# Mutating an antibody Fv against hydroxymethylglutaryl-CoA reductase

## The starting design

The starting design is an antibody Fv modelled against a Chloroflexota hydroxymethylglutaryl-CoA reductase sequence, possibly a single domain. All structures and binding effects here are computed, not measured, and may be mistaken.

Target: MKIPGFILKRLYVKSSLRRVPGGFQFQLRNSLGSGYAKRVLPLKIDAFTVLPGKTSFEVDGKSTNFEDVDESTPFTLGMNKTTTIRCEYNDLSSGLHTIEMSFEVAGLGILSFNFSDFIE

Starting design: VH: EVQLVQSGRGLVRPGGSLRLSCAASGFTFSDNRMSWVRQGPGMGLEWVSTIFEDGEDSYYVDSVKGRFTISRDNSKDTLFLHMTSLRAEDTAVYYCAKEEPPEFGISILDSWGQGTLVTVSS VL: DIVMTQSPSTLSASVGDRVTITCRASQSIKLALAWYQQKPGKAPKLLMYKGSTLHTGVPSRFSGSGSGTEFTLTISSLQTDDFATYYCQKALFFGLTFGPGTKVEIK

Predicted starting complex, target first:
């Protein structure tokens, strides 16, 4: 199933990629309907894979590591909810970077999108 | 109650232009993607275009790309279709429709306007 | 791209008949299928989505089944109000492709 890149890219909150203590973060906001992902694949940054134990998401103040995502602890895709993705990866140079995110949605399989943005 | 009230019929010669409008009420217009669907005489339904909630992204069926522009004014709860370089095969009833995502990755057209007949004829 | 087909193109039936309409997708769309009813001179109306979920206000004589590439719409006992054209639709958020339609006519 081929998905137009511009639709899933709308999940990314423009200009939300920024450094934080210990790494970087960015935000997603879902307007594509409520659902959940039972698996989240490791993030890729410029084709480098970030370890799942080094990546987490936060929604409504609750943080979960990517490696802990399963059917009972899913990556939730709440309608109009903001999700913060935090990554413990300190070797990111200043400038333009491309991040690829992949997740498995019940009923749709593995979906992937990427975005490029600047980081200080 | 959701209502989509469309502009009246249009008669245009080939190569001409026309702008359709669709006035929305009964829901928060800026929360929904909106679509145009057309139906030629004795023909089935053909999706034409969709515009996202904020108006920033839109996409089209191949046969209208470069000729049709979908737009919205969220301050007036109104959807538009600006049609140029019209051809005889564009003759159809044009429906506006509200798109709803009942579940992630699924889109349905749960409310429709009454339709606007566009006739492209010499 | 995913092509939607329907069979039959036209169906003649009497009030009280059980009617079944088939929709096929050229690739799996899993449960992302919607059905619409259209009467002459009227806008289409949503009947059901996700293959079998009835839209609000749709009579229970309408039912849907299927997943993947083959879907059916069934009217258990046809009423006079049900003579119309029925369209299936690939209901994925990245493309709203309709089937060619099935016209249900009075026998």
């Amino acid at each position: 199933m081929k998905i137009p890149g511009f639709i899933l890219k709308r999940l990314y909150v423009k200009s939300s990629l920024r450094r934080v203590p210990g790494g970087f973060q960015f935000q997603l906001r879902n307007s594509l309907g409520s659902g959940y992902a039972k698996r989240v694949l490791p993030l890729k940054i410029d084709a480098f894979t970030v370890l799942p134990g080094k990546t987490s998401f936060e929604v409504d103040g609750k943080s979960t590591n990517f490696e802990d995502v399963d059917e009972s602890t899913p990556f939730t895709l709440g309608m109009n909810k903001t999700t913060t993705i935090r990554c413990e990866y300190n070797d990111l140079s200043s400038g333009l970077h491309t991040i690829e995110m992949s997740f498995e949605v019940a009923g749709l399989g593995i979906l992937s999108f990427n975005f490029s943005d600047f980081i200080e | 109650e959701v209502q989509l009230v469309q502009s009246g019929r249009g008669l245009v010669r080939p190569g001409g232009s026309l702008r359709l409008s669709c006035a929305a009420s009964g829901f928060t217009f800026s929360d929904n993607r909106m679509s145009w669907v057309r139906q030629g005489p004795g023909m089935g339904l053909e999706w034409v275009s969709t515009i996202f909630e904020d108006g920033e992204d839109s996409y089209y069926v191949d046969s209208v790309k470069g000729r049709f522009t979908i737009s919205r004014d969220n301050s007036k709860d109104t959807l538009f279709l600006h049609m140029t370089s019209l051809r005889a095969e564009d003759t159809a009833v044009y429906y506006c429709a509200k798109e709803e995502p009942p579940e992630f990755g699924i889109s349905i057209l749960d409310s429709w306007g009454q339709g606007t007949l566009v006739t492209v004829s010499s | 791209d995913i092509v939607m087909t329907q069979s039959p193109s036209t169906l003649s039936a009497s009030v009280g008949d059980r009617v079944t309409i088939t929709c096929r997708a050229s690739q799996s769309i899993k449960l992302a299928l919607a059905w619409y009813q259209q009467k002459p001179g009227k806008a289409p109306k949503l009947l059901m989505y996700k293959g079998s979920t009835l839209h609000t206000g749709v009579p229970s004589r309408f039912s849907g089944s299927g997943s993947g590439t083959e879907f059916t719409l069934t009217i258990s006992s046809l009423q006079t109000d049900d003579f119309a054209t029925y369209y299936c639709q690939k209901a994925l958020f990245f493309g709203l492709t309709f089937g060619p339609g099935t016209k249900v006519e009075i026998k």

Numbering is sequential along each chain. In CDR-H3, heavy-chain Phe104 sits among target Leu32, Leu77, Phe103, Val105, Leu108 and Leu111. In CDR-H2, heavy-chain Glu53, Asp54 and Asp57 form salt bridges with Arg10 on a target helix, with heavy-chain Phe52 alongside. Light-chain CDR-L3 covers the target's N-terminal residues.

Each candidate is compared with the parent sequence, the best design up to that point.

## Heavy-chain G105L

G105L is predicted to be advantageous. Glycine offers only a backbone hydrogen bond to target Leu32. Leucine keeps that bond and adds contacts with target Ile3, Leu8, Leu32 and Leu108, probably burying greasy surface that glycine leaves uncovered. This candidate becomes the parent sequence.

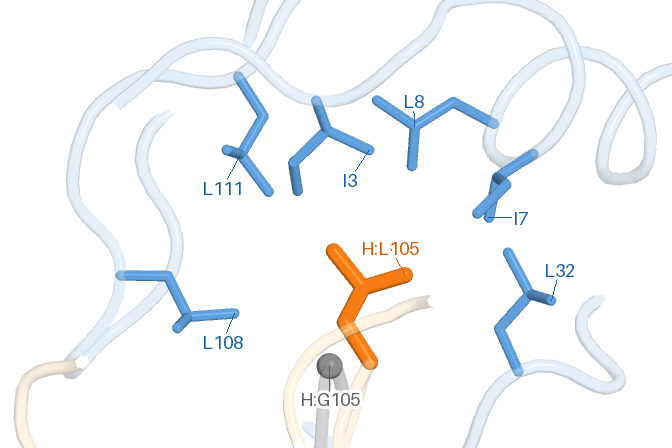
Heavy-chain G105L with target Ile3, Leu8, Leu32 and Leu108, showing the old side chain in gray, the new in orange and the target in blue. These views use one predicted model apiece and draw its polar contacts as dashes; only those that persist from model to model count as bonds in the text.

## Heavy-chain F52D and light-chain F94Y

Together, F52D and F94Y are predicted to be severely damaging. Heavy-chain Asp52 trades ring packing against target Arg10 for a salt bridge, while heavy-chain Glu53 loses a hydrogen bond to target Ser31. Light-chain Tyr94 retains target Pro4 and Ile7 and adds Ile3. Another acid may crowd the already acidic CDR-H2, although neither mutation is isolated.

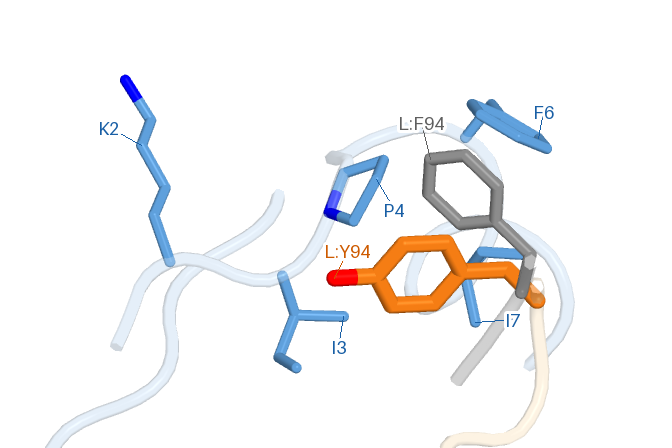
Light-chain F94Y beside target Ile3, Pro4 and Ile7.

## Heavy-chain F52D and F104Y

Pairing F52D with F104Y is predicted to do severe damage. The original rings lie against target Arg10 and within the hydrophobic pocket, respectively, but the candidate cannot be placed reliably. Burying a tyrosine hydroxyl could be costly, though F52D may account for the loss.

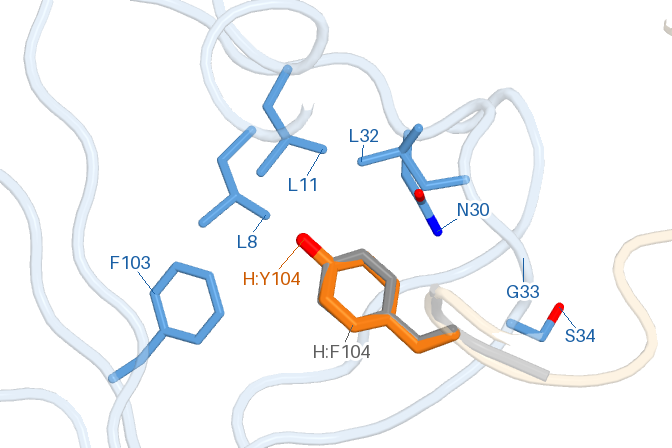
Heavy-chain F104Y among target Leu8, Asn30, Leu32 and Phe103.

## Heavy-chain P101F

P101F in CDR-H3 is predicted to be damaging. Proline rests against target Leu32, Gly33 and Met79, whereas phenylalanine only grazes Gly33. The larger ring apparently fails to replace that packing.

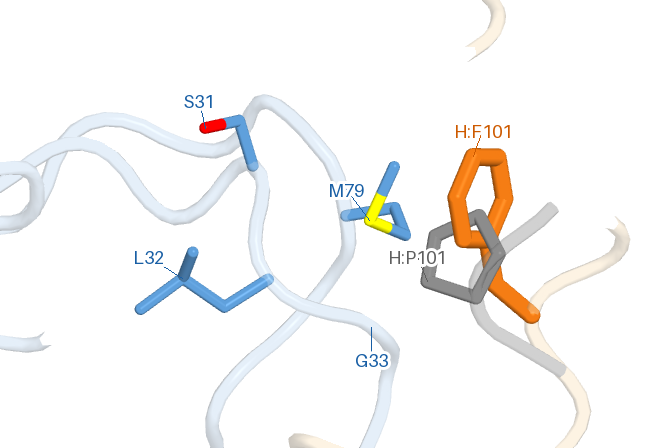
Heavy-chain P101F near target Leu32, Gly33 and Met79.

## Heavy-chain D54N and Y59T

The prediction for D54N with Y59T is a damaging one. Neutral Asn54 gives up the salt bridge to target Arg10, while Thr59 still meets target Phe6, as tyrosine did. The bond from heavy-chain Glu53 to target Ser31 also disappears. Lost charge is a plausible cause, but the smaller residue at 59 could contribute.

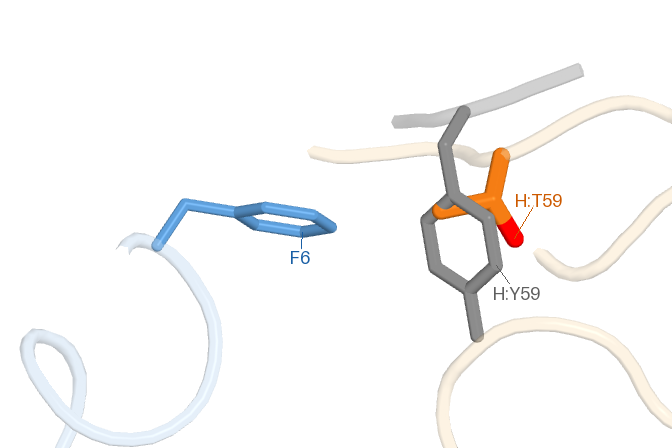
Heavy-chain Y59T beside target Phe6.

## Heavy-chain D54E

D54E preserves the charge and is predicted to be damaging. The longer glutamate loses target Arg10, which pairs with heavy-chain Glu56 instead. Heavy-chain Glu53 also releases target Ser31, and heavy-chain Pro101 leaves target Leu32. Side-chain length seems to matter as well as charge.

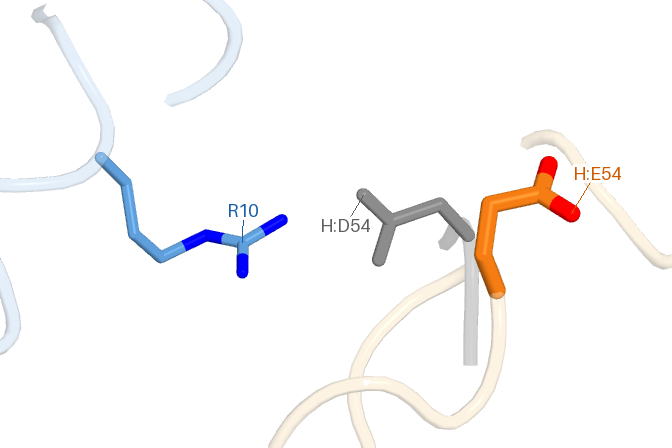
Heavy-chain D54E near target Arg10.

## Light-chain F94M

F94M in CDR-L3 is predicted to be tolerated, with essentially no change. Phenylalanine contacts target Pro4 and Ile7, and methionine keeps only Pro4, suggesting that the ring is dispensable. The parent sequence is retained.

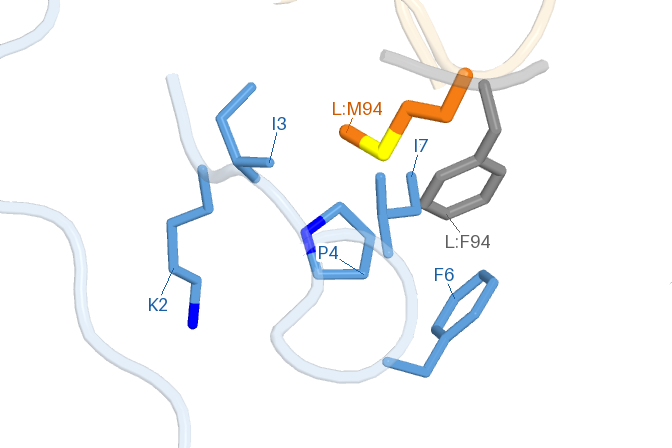
Light-chain F94M beside target Pro4 and Ile7.

## Heavy-chain F104V and light-chain F94L

Severe damage is predicted for F104V with F94L. The original rings occupy the target's pocket and cover its Pro4 and Ile7, respectively, but no dependable arrangement emerges for the replacements. Since light-chain 94 accepts methionine, the likelier culprit is a valine too short to fill the pocket.

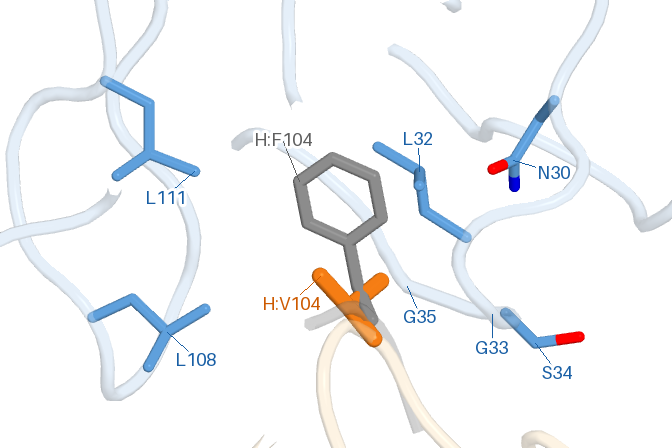
Heavy-chain F104V near target Asn30, Leu32 and Leu111.

## Heavy-chain F52Q and L105F

F52Q and L105F are jointly predicted to be very damaging, and the model cannot settle on a complex. Glutamine removes the ring beside target Arg10, while phenylalanine enlarges the side chain lodged among target Ile3, Leu8, Leu32 and Leu108. Either lost packing or crowding could be responsible.

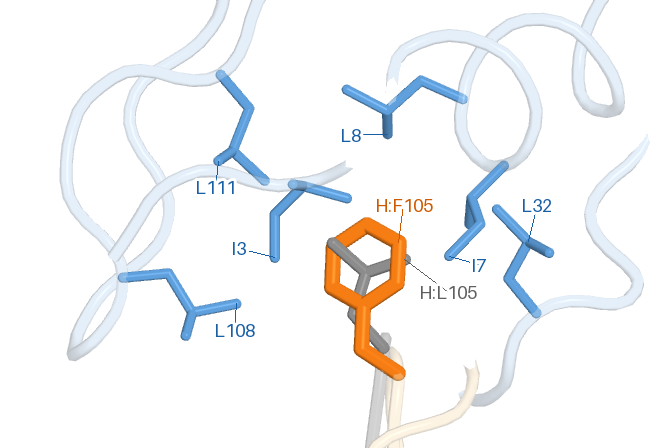
Heavy-chain L105F among target Ile3, Leu8, Leu32 and Leu108.

## Heavy-chain P102V and light-chain K30S

Combining P102V with K30S is predicted to be advantageous. Neither proline nor valine at heavy-chain 102 holds a lasting target contact, and light-chain Ser30 touches target Gly107 more lightly than lysine did. Heavy-chain Phe52 gains target Phe6, while heavy-chain Pro101 loses target Leu32. These contacts do not clearly explain the improvement. Both mutations enter the parent sequence.

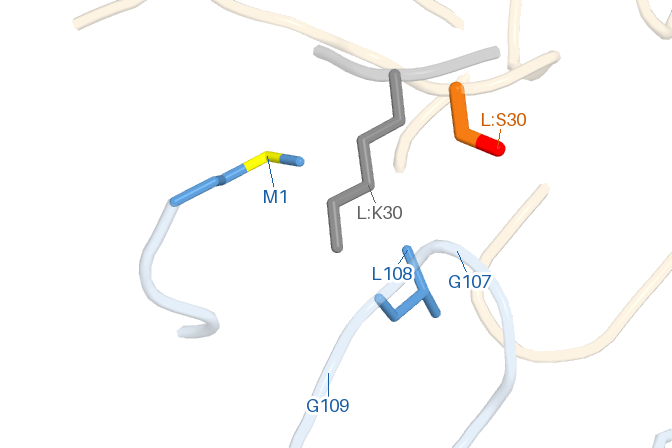
Light-chain K30S near target Gly107 and Leu108.

## Light-chain S28T and F94D

S28T with F94D is predicted to be tolerated, leaving the design about level. Thr28, like serine, just brushes target Met1. Asp94 keeps target Pro4 but loses Met1 and Ile3, although light-chain Leu92 picks up Ile3. Accepting a charge suggests that position 94 lies at a forgiving edge. Neither mutation is kept.

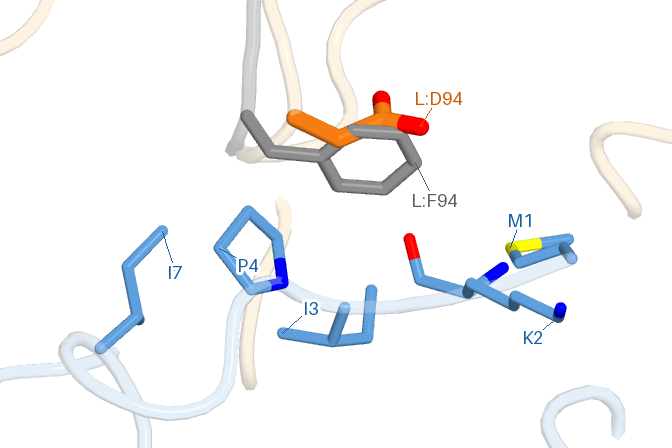
Light-chain F94D beside target Met1, Ile3 and Pro4.

## Heavy-chain F52D and E103F

The F52D and E103F candidate is predicted to suffer severe damage. Heavy-chain Phe103 reaches target Gly35, Val105, Ala106 and Leu108, where glutamate made only glancing contacts nearby. Asp52 pairs with target Arg10, but heavy-chain Asp54 loses its own salt bridge, and heavy-chain positions 52, 57 and 59 all lose target Phe6. Disruption of CDR-H2 probably outweighs the new packing.

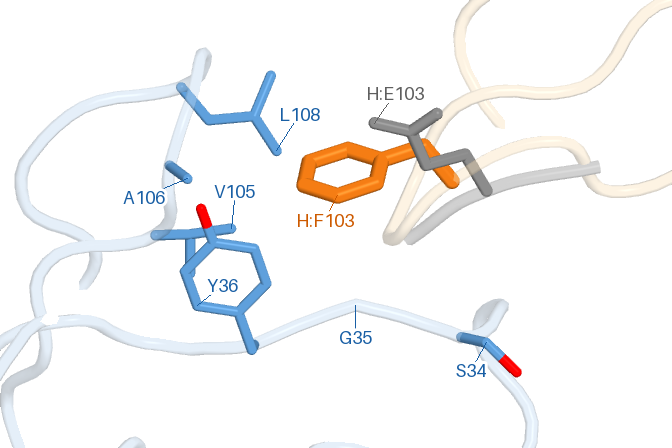
Heavy-chain E103F near target Gly35, Val105, Ala106 and Leu108.

## Light-chain A91S and F93L

A91S with F93L in CDR-L3 is predicted to be advantageous. Position 91 makes no persistent target contact before or after. Leu93 keeps target Ile7 but gives up Leu32, and heavy-chain Phe52 gains Ile7. The smaller side chain may let the target helix settle better, though the contacts cannot apportion credit. Both mutations are carried forward.

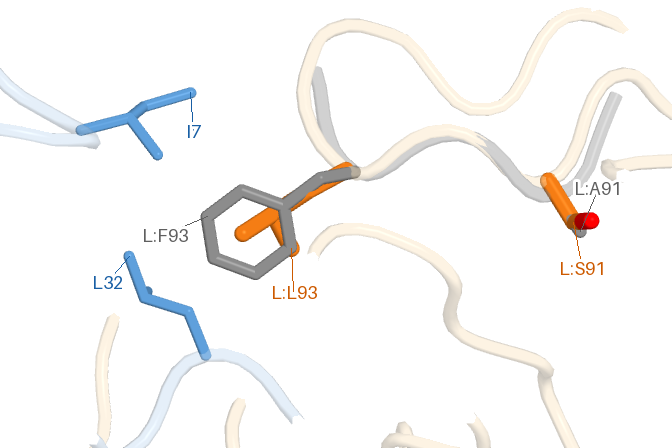
Light-chain F93L and A91S with target Ile7 and Leu32.

## Heavy-chain R33Y and F52K

R33Y with F52K is predicted to be severely damaging. In CDR-H1, tyrosine loses arginine's hydrogen bond to the target Ser31 backbone. Lys52 abandons the ring's packing against target Phe6, Ile7 and Arg10, and heavy-chain Glu53 and Asp54 lose their salt bridges. Lysine may repel Arg10 or compete for those acids, but its effect is not isolated.

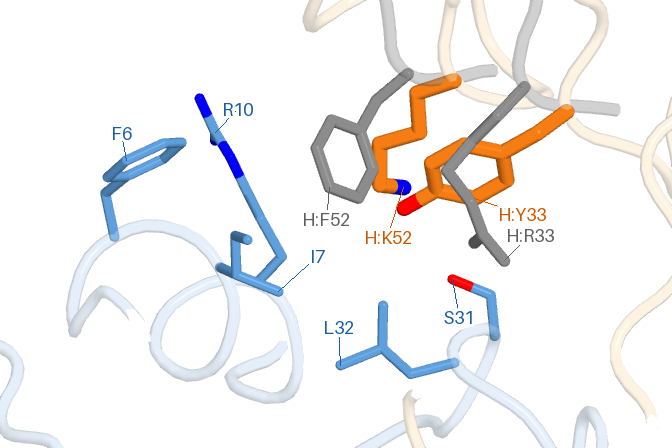
Heavy-chain F52K and R33Y near target Phe6, Ile7, Arg10 and Ser31.

## Heavy-chain P101Y and light-chain S28W

P101Y with S28W is predicted to be tolerated, with no net gain. Heavy-chain Tyr101 firms up proline's now faint contacts with target Leu32, Gly33 and Met79 and hydrogen-bonds to the target Ser31 backbone. Light-chain Trp28 extends from target Met1 to Gly107 and Leu108. However, heavy-chain Arg33 loses target Ser31 and heavy-chain Glu53 loses target Arg10, perhaps cancelling the gains. The parent sequence stands.

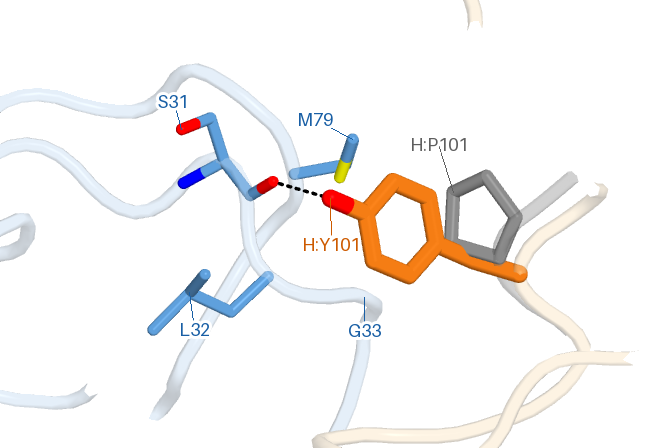
Heavy-chain P101Y near target Ser31, Leu32, Gly33 and Met79.

## Heavy-chain F104N

On its own, F104N is predicted to be severely damaging. Asparagine keeps the backbone hydrogen bond with target Ser34 and adds a bond to the target Tyr36 backbone, but of the ring's packing partners only Val105 remains. Heavy-chain Leu105 also loses target Leu8 and its backbone bond to Leu32. Polar bonds apparently cannot replace a filled hydrophobic pocket.

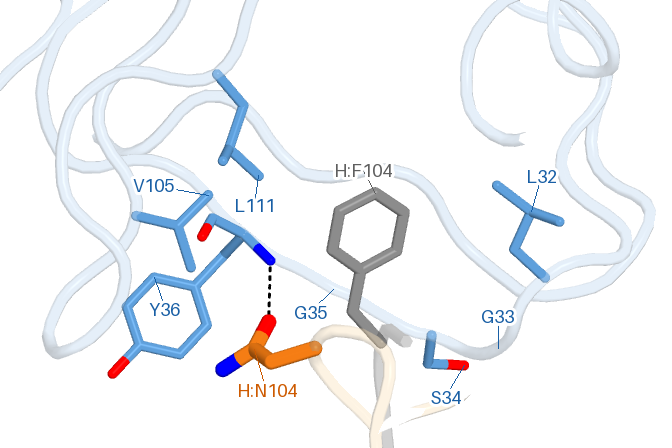
Heavy-chain F104N near target Ser34, Tyr36 and Val105.

## Heavy-chain D54N and F104W

For D54N with F104W, the predicted damage is severe, and no trustworthy placement is found. Asparagine removes a charge that paired with target Arg10, and tryptophan may be too bulky for the pocket that phenylalanine fills. Their separate effects are unknown.

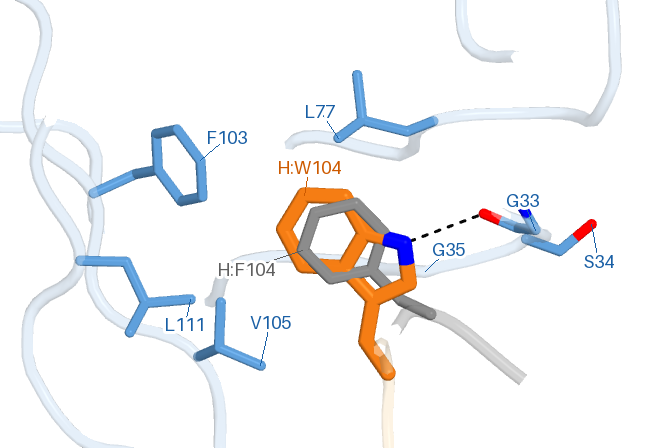
Heavy-chain F104W near target Leu77, Phe103 and Val105.

## The resulting design

The best design carries heavy-chain P102V and G105L with light-chain K30S, A91S and F93L. It is predicted to be far better than the start, with a confidently modelled interface.

Final design: VH: EVQLVQSGRGLVRPGGSLRLSCAASGFTFSDNRMSWVRQGPGMGLEWVSTIFEDGEDSYYVDSVKGRFTISRDNSKDTLFLHMTSLRAEDTAVYYCAKEEPVEFLISILDSWGQGTLVTVSS VL: DIVMTQSPSTLSASVGDRVTITCRASQSISLALAWYQQKPGKAPKLLMYKGSTLHTGVPSRFSGSGSGTEFTLTISSLQTDDFATYYCQKSLLFGLTFGPGTKVEIK

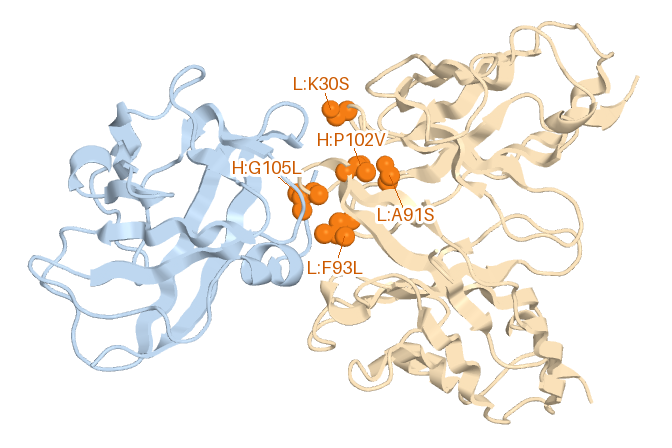
The final complex, with the target in pale blue, the binder in pale orange and side chains that differ from the start as orange spheres.

## What the target wants from a binder

The predictions favor a hydrophobic CDR-H3 anchor. Phenylalanine at heavy-chain 104 fills the pocket lined by target Leu8, Leu32, Leu77, Phe103 and Val105, and leucine at heavy-chain 105 covers the adjoining patch. Their backbones bond to target Ser34 and Leu32, respectively. Every candidate replacing Phe104 fares much worse, although only asparagine is tested alone.

At the target helix, the predictions favor heavy-chain Phe52 against Phe6, Ile7 and Arg10, with heavy-chain Glu53, Asp54 and Asp57 pairing with Arg10. Charged or polar residues at heavy-chain 52, always tested with other mutations, appear best avoided, as does lengthening or neutralizing Asp54.

The light-chain side looks more permissive. Position 94 accepts varied chemistry, and the smaller Ser30 and Leu93 are each favored alongside a companion mutation. Extra peripheral contacts bring no predicted benefit when they come at the expense of the pocket or the network around target Arg10.